# Side-chain swaps in a nanobody against a bacterial double zinc ribbon protein

The nanobody covered a surface of helices and loops on a bacterial double zinc ribbon domain-containing protein, where charged side chains lay among aromatic and aliphatic ones. All structures and effects described here came from computational prediction, not measurement, and real binding may differ.

Target sequence: MRLNSEGIRRDELAFTLRNRYKVQSARRIDACLLCRRPHVNEAALCDVCYSTLEGEELELATCWLRGTAP

Starting nanobody sequence: EVQLVESGGGVVQPGRSLRLSCAASGFLLRYNRMSWVRQAPGKGLEWIGDITFDGITNYNPSLKSLVTISRDDSTNTLYLQMNSLRAEDTAIYYCAKSLFVGGIRFTLWGKGTLVTVSS

Here is the predicted structure of the unmutated complex.
């Protein structure tokens, strides 16, 4: 059962990806940062949401996948 | 539907090699850390190794010289190559989606494929 069900807004994503606690918390519960669906990657994003990333958002999320994030 | 399906298990003679496959659907292997795990009869789970999204492999030190993990992104299939098989390698082999959160956690499991090493 999900607690409060809404993901973060898209314009919060880059800021959130710099927050180690928030990314790791979402990973622990396996809930996508944006859509809350399960089966997230190391950046705490599902494949659909990850595939929409560009620019800074993509760079930050990819650092999580490489193990080089903050 | 999100799932992992292993195949390639069976009965094999000691000393031989075997390649297992794990077909993923509903998500892409290339965005995820994927592991192989096995369970011998009456034993606990033993982690074999993993592969990161960018293809870096990590192995259980006790198995490192005997196994190779690889991935084919075009077919969304994970592989485990096992060499010089011994009776103690008899086990159910699972592929699993894993995350590193203060330790390795497995968030999706396949059904497993049985490998029996016997003369």
């Amino acid at each position: 059962m999900r607690l409060n069900s809404e993901g973060i807004r898209r314009d919060e994503l880059a800021f959130t990806l710099r927050n180690r606690y928030k990314v790791q918390s979402a990973r622990r519960i396996d809930a996508c940062l944006l859509c809350r669906r399960p089966h997230v990657n190391e950046a705490a994003l599902c494949d659909v949401c990850y595939s929409t990333l560009e620019g800074e958002e993509l760079e930050l999320a990819t650092c999580w996948l490489r193990g080089t994030a903050p | 539907e999100v799932q992992l399906v292993e195949s390639g298990g069976g009965v094999v003679q000691p000393g031989r090699s075997l390649r297992l496959s794990c077909a993923a659907s509903g998500f892409l292997l290339r965005y995820n850390r994927m592991s192989w795990v096995r369970q011998a009869p009456g034993k606990g789970l033993e982690w074999i190794g993993d592969i990161t999204f960018d293809g870096i492999t990590n192995y259980n030190p006790s198995l490192k010289s005997l196994v190779t993990i690889s991935r084919d992104d075009s077919t969304n299939t994970l592989y485990l190559q096992m060499n010089s098989l011994r009776a103690e390698d008899t086990a159910i082999y699972y592929c699993a989606k894993s995350l590193f959160v203060g330790g390795i956690r497995f968030t999706l499991w396949g059904k497993g494929t049985l490998v029996t090493v016997s003369s």

Residues are numbered sequentially along each chain, not by an antibody scheme. At the start, the binder's first antigen-binding loop (CDR1) met target Asp47 and Tyr50, and CDR2 met target Leu65 and Arg66. CDR3 reached from the target's helical Arg27 and Arg28 to its loop residues Asp30 and His39 through Glu42.

## Variant 1: F27M/R33F

In CDR1, Phe27 only grazed target Asp47, as Arg33 did target Glu42. Swapping them for methionine and phenylalanine weakened predicted binding. The variant could not be placed reliably on the target, so no contacts explained the loss, although removing a positive charge near Glu42 may have contributed.

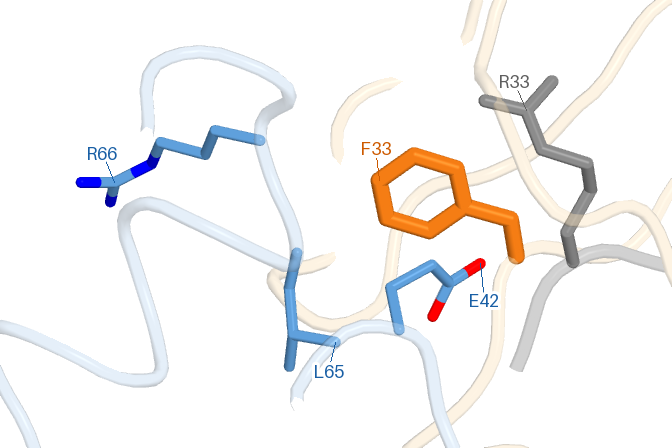
R33F is shown near target Glu42, Leu65 and Arg66, with the old side chain gray, the new one orange and target residues blue. In every panel, a dashed line is a polar contact in that particular model; the discussion ignores those that don't recur across predictions.

## Variant 2: Y31R/F100N

Tyr31 in CDR1 lay against target Asp47 and Tyr50, while the backbone of Phe100 in CDR3 hydrogen-bonded to target Arg27 and Glu42. With arginine and asparagine in their places, predicted binding was about the same, and the starting design was retained. The modelled pose was uncertain, making this weak evidence that either ring was dispensable.

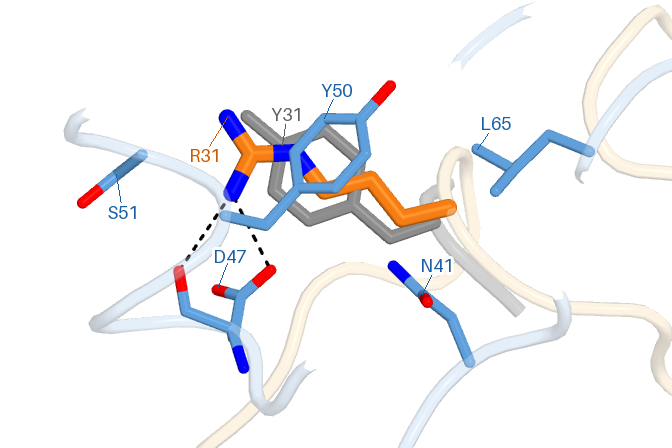
Y31R is shown with target Asp47, Tyr50 and their neighbours.

## Variant 3: N32D/L99I

Asn32 in CDR1 made marginal contact with target Val40, Asn41 and Asp47, and Leu99 in CDR3 rested on target Arg27, Asn41 and Glu42. Changing them to aspartate and isoleucine was expected to reduce affinity. No dependable pose emerged, so repulsion between the new carboxylate and Asp47 remained a conjecture.

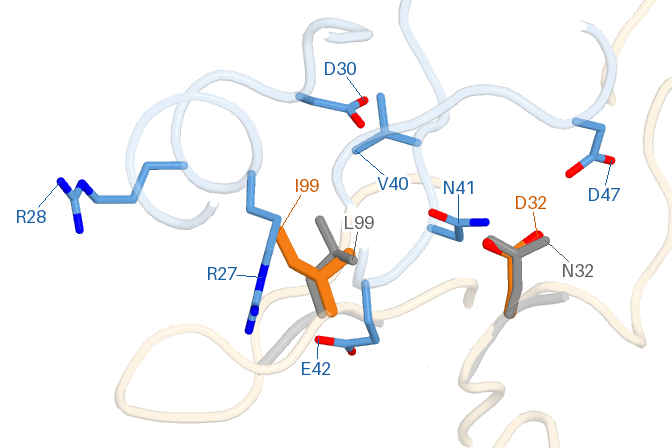
N32D/L99I is laid onto the earlier design's pose, near target Arg27, Val40, Asn41, Glu42 and Asp47.

## Variant 4: R30K/V101I

These conservative swaps replaced CDR1 Arg30, which had no consistent target contact, and CDR3 Val101, which leaned on target Arg27 and Arg28. Predicted affinity was essentially unchanged, and neither was kept. Lys30 likewise found no steady partner, and Ile101 met the same arginines, suggesting that its extra carbon added little.

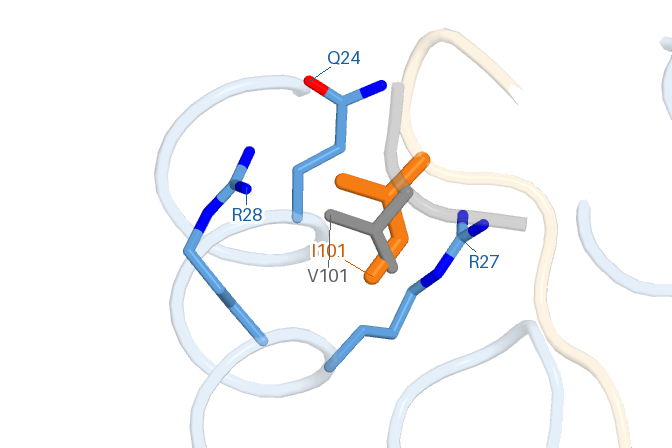
V101I is shown beside target Gln24, Arg27 and Arg28.

## Variant 5: L28H/V101L

Leu28 in CDR1, which hydrogen-bonded to target Asp47 through its backbone, became histidine. Binder Val101, against target Arg27 and Arg28, became leucine. Predicted binding was stronger, and this became the best design so far.

His28 kept the backbone bond and added a side-chain hydrogen bond and packing with Asp47, while Leu101 kept valine's partners. Binder Phe27 also settled against Asp47, and binder Phe53 reached target Thr62. An imidazole can donate a hydrogen bond to a carboxylate, making histidine the likelier contributor, though this pair did not separate the swaps.

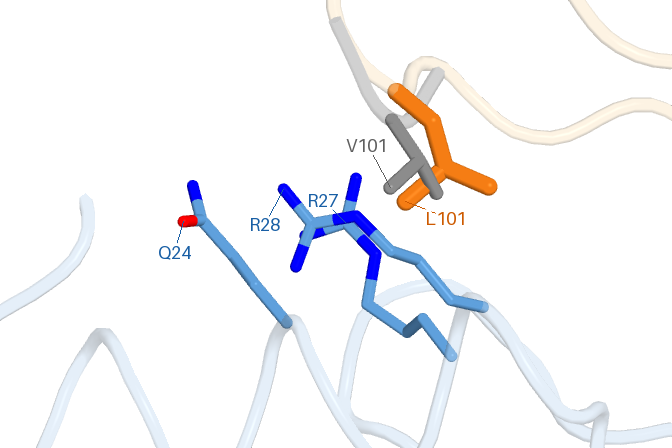
V101L is shown beside target Gln24, Arg27 and Arg28.

## Variant 6: F53M/F100T

Phe53 in CDR2 lay across target Thr62, Leu65 and Arg66, and binder Phe100 bonded through its backbone to target Arg27 and Glu42. Introducing methionine and threonine was expected to reduce affinity sharply. The new contacts were unknown because the pose was unreliable. A flexible methionine may have covered the helix less well than a flat ring, but the threonine could also have been responsible.

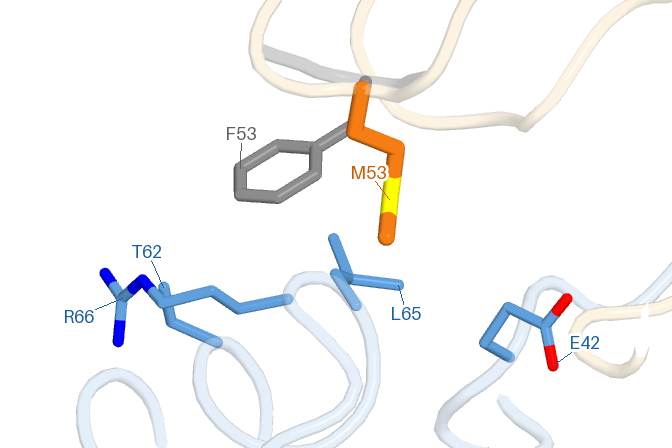
F53M is laid onto the earlier design's pose, with target Glu42, Thr62, Leu65 and Arg66.

## Variant 7: H28L/L101G

Binder His28, bonded to target Asp47, reverted to leucine, and binder Leu101, against target Arg27 and Arg28, became glycine. Predicted binding was weaker than for variant 5.

Leu28 retained packing and the backbone bond to Asp47 but could not make the side-chain bond, and Gly101 had no stable contact. Binder Phe27 came away from Asp47, and binder Leu99 from target Glu42. The backbone bond to Arg27 shifted from binder Phe100 to Leu99. Losses in both loops plausibly contributed.

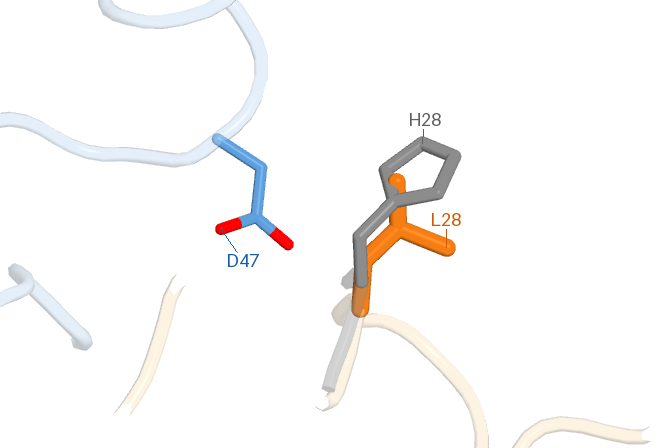
H28L is shown next to target Asp47.

## Variant 8: L101V

Binder Leu101, which lay against target Arg27 and Arg28, was returned to valine with His28 left in place. Predicted binding was much stronger, making this the best design so far.

Val101 touched the same arginines, and binder Tyr31 lost its contact with target Asp47, so the contacts did not explain the gain. Since isoleucine had behaved like valine, branching at the beta carbon may suit this loop. The design now differed from the start only by L28H, which isolated histidine's predicted benefit.

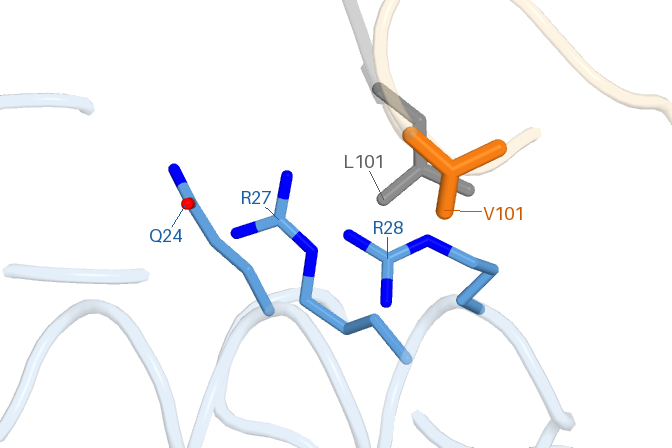
L101V is shown beside target Gln24, Arg27 and Arg28.

## Variant 9: Y31F/L99V

Binder Tyr31 now rested on target Tyr50 and Leu65, and binder Leu99 on target Arg27, Asn41 and Glu42. Trimming them to phenylalanine and valine weakened predicted binding. Phe31 kept the same partners, whereas Val99 reached only Glu42, and binder Thr107 gained contact with target Asp30. The shorter reach at position 99 was a possible cost, but it was not tested alone.

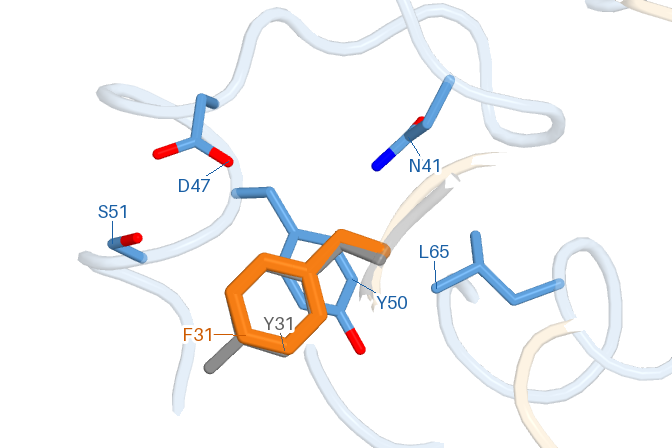
Y31F is shown with target Tyr50, Leu65 and nearby residues.

## Variant 10: L99V/F100V

Valine replaced both CDR3 Leu99, which contacted target Arg27, Asn41 and Glu42, and Phe100, whose backbone bonded to Arg27 and Glu42. Expected affinity stayed level, and variant 8 remained the best design so far.

Val99 again met only Glu42, while Val100 preserved the backbone bonds, which need no aromatic ring. Binder Lys97, Thr107 and Leu108 gained packing against target Val40, Asp30 and His39, respectively, perhaps offsetting the smaller residue at position 99.

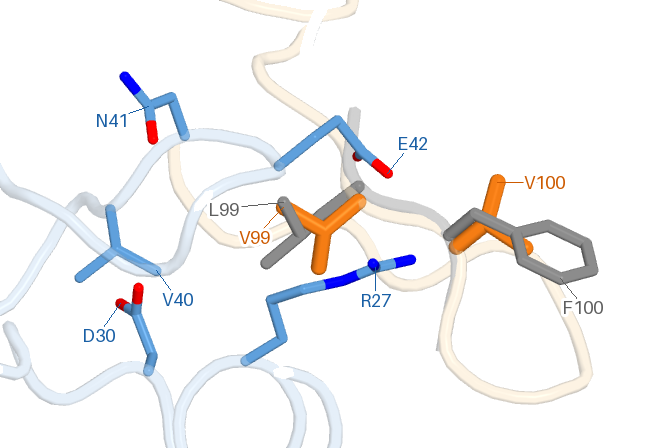
L99V/F100V is shown with target Arg27, Asp30, Val40, Asn41 and Glu42.

## Variant 11: Y31F/T52N

Binder Tyr31, against target Tyr50 and Leu65, became phenylalanine, and CDR2 Thr52, which had no lasting target contact, became asparagine. The pair was expected to enhance affinity, and both swaps were carried forward in the best design so far.

Phe31 packed only against Tyr50, Asn52 brushed target Leu65 and Arg66, and binder Phe100 lost its backbone bond to target Glu42. These contacts offered no clear explanation. Because Y31F had also appeared in a variant with weaker predicted binding, Asn52 or the combination may have mattered, perhaps by shaping CDR2.

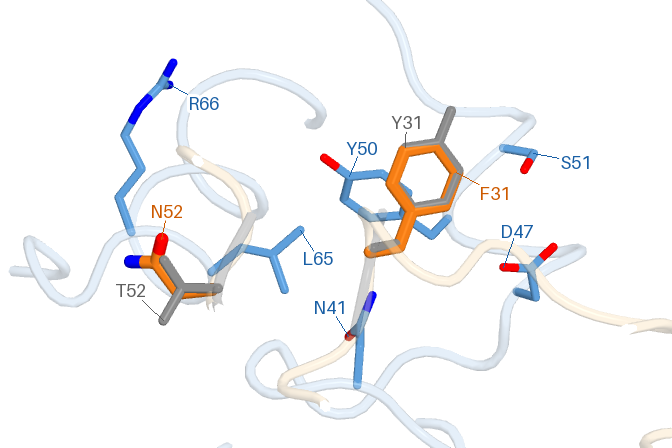
Y31F/T52N is shown with target residues including Tyr50, Leu65 and Arg66.

## Variant 12: R33N

In the best design so far, CDR1 Arg33 lay against target Glu42 and formed a salt bridge with it. Predicted binding weakened when asparagine took its place. Asn33 scarcely reached Glu42, although binder Leu99 regained contact with target Arg27. This single swap suggested that the glutamate was better served by a long, positively charged partner.

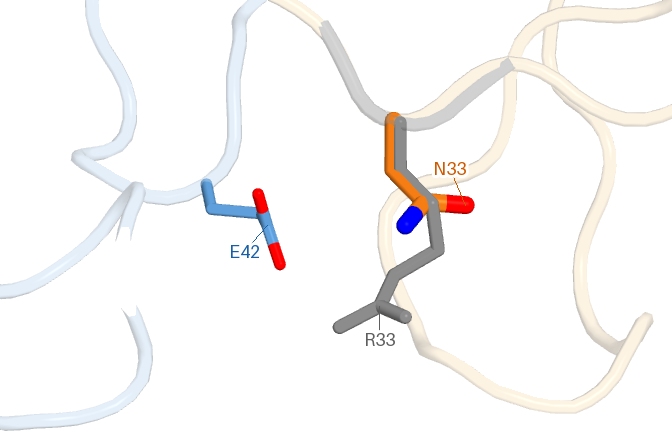
R33N is shown next to target Glu42.

## Variant 13: H28N/F31Y

Binder His28, which packed and hydrogen-bonded with target Asp47, became asparagine, and binder Phe31, against target Tyr50, reverted to tyrosine. The result was weaker predicted binding.

Asn28 kept only the backbone bond. Tyr31 touched target Leu65 as well as Tyr50, and binder Asn32 gained a hydrogen bond to Asp47. Polarity alone apparently did not reproduce histidine's reach and ring surface, though the restored hydroxyl at position 31 may have shared in the loss.

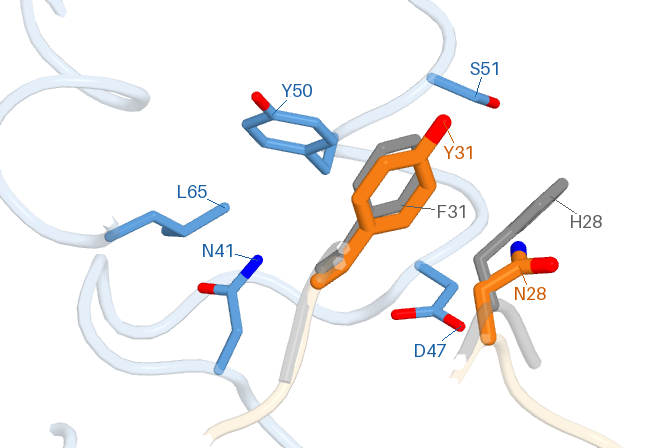
H28N/F31Y is shown with target residues including Asp47, Tyr50 and Leu65.

## Variant 14: F53N/D54G

In CDR2, Phe53 covered target Thr62, Leu65 and Arg66, while Asp54 lay against Arg66 in a salt bridge. With asparagine and glycine there, predicted binding was far weaker.

Asn53 retained only Leu65, and Gly54 made no persistent contact. New packing of binder Phe31 on target Asp47 and binder Leu99 on target Arg27 did not compensate. Removing nonpolar cover and a charge pair together probably loosened the hold on this helix, but their shares could not be separated.

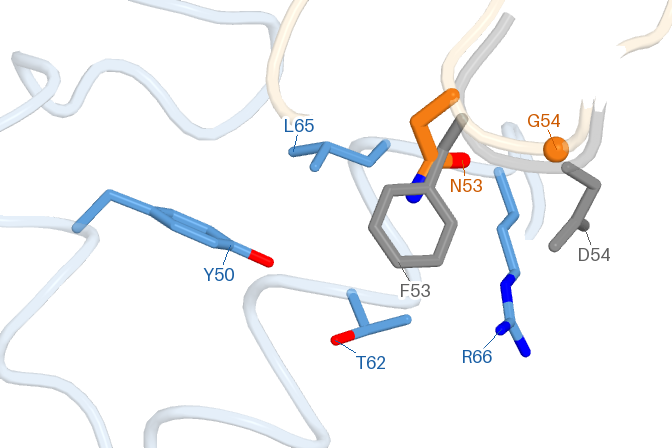
F53N/D54G is shown with target Tyr50, Thr62, Leu65 and Arg66.

## Variant 15: H28L

Binder His28, which engaged target Asp47 through both backbone and side chain, was changed to leucine on its own. The swap was expected to reduce affinity. Leu28 held only the backbone bond, and binder Phe27 lost its packing against Asp47, while binder Asn32 gained a hydrogen bond to it. This supported the inference that the imidazole itself suited the aspartate.

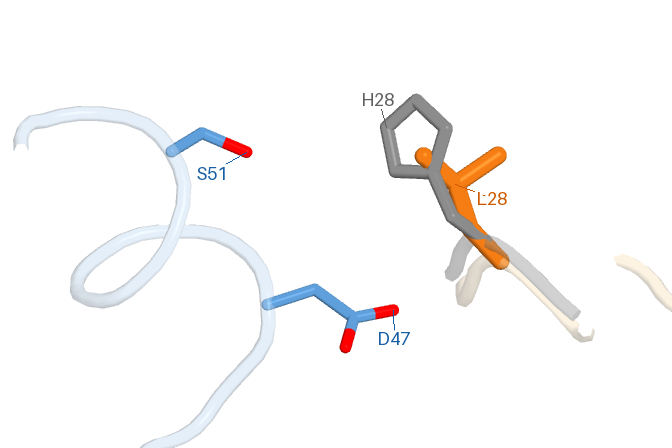
H28L is shown with target Asp47 and Ser51.

## Variant 16: F100Y/V101I

In CDR3, the Phe100 backbone bonded to target Arg27, and Val101 rested on target Arg27 and Arg28. Tyrosine and isoleucine left predicted binding about where it was and were not adopted. Both made the same contacts as their predecessors, consistent with a mainly backbone role at position 100 and room for either beta-branched hydrophobic residue at 101.

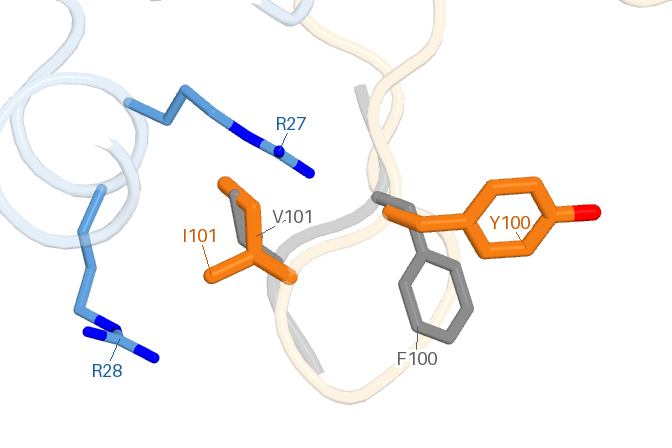
F100Y/V101I is shown with target Arg27 and Arg28.

## The resulting design: L28H/Y31F/T52N

Variant 11 was the best design overall. Its predicted binding was much stronger than that of the starting nanobody, and its interface was modelled with confidence.

Final sequence: EVQLVESGGGVVQPGRSLRLSCAASGFHLRFNRMSWVRQAPGKGLEWIGDINFDGITNYNPSLKSLVTISRDDSTNTLYLQMNSLRAEDTAIYYCAKSLFVGGIRFTLWGKGTLVTVSS

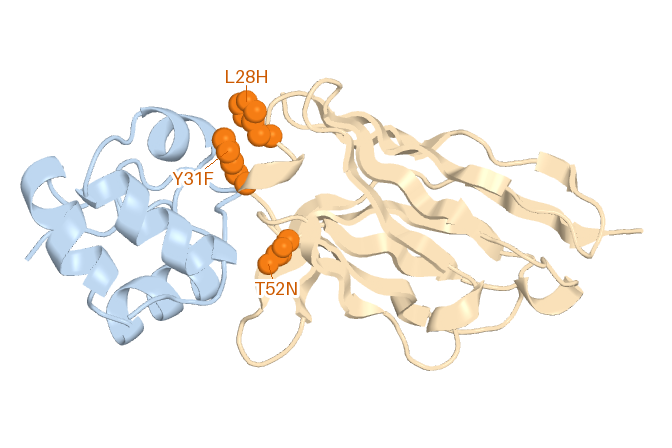
The whole final complex is shown with the target pale blue, the binder pale orange and the L28H/Y31F/T52N side chains as orange spheres.

## What this target wants from a binder

The predictions favored matched partners for the target's exposed charges. The clearest cases, each isolated by a single swap, were histidine at binder position 28 for target Asp47 and arginine at 33 for target Glu42. In CDR2 they favored an aromatic Phe53 over target Thr62, Leu65 and Arg66, with an acidic Asp54 beside Arg66, although that evidence came from paired swaps. Binder Phe31, against target Tyr50, was favored together with Asn52.

In CDR3, the predictions favored valine at 101 against target Arg27 and Arg28, with isoleucine tolerated. Position 100 acted through its backbone and accepted several side chains, while no variant replacing Leu99 improved predicted binding. Binder Val2 and Lys97 against target His39, and the bonds from Lys97 and Arg105 to the backbones of target Val40 and Arg28, completed the interface but were never varied.

The predictions argued against leucine at binder positions 28 or 101 and a short, neutral asparagine at 33. With less certainty about the individual swaps, they also disfavored asparagine at 28, aspartate at 32, glycine at 101, and removal of the ring and charge at 53 and 54.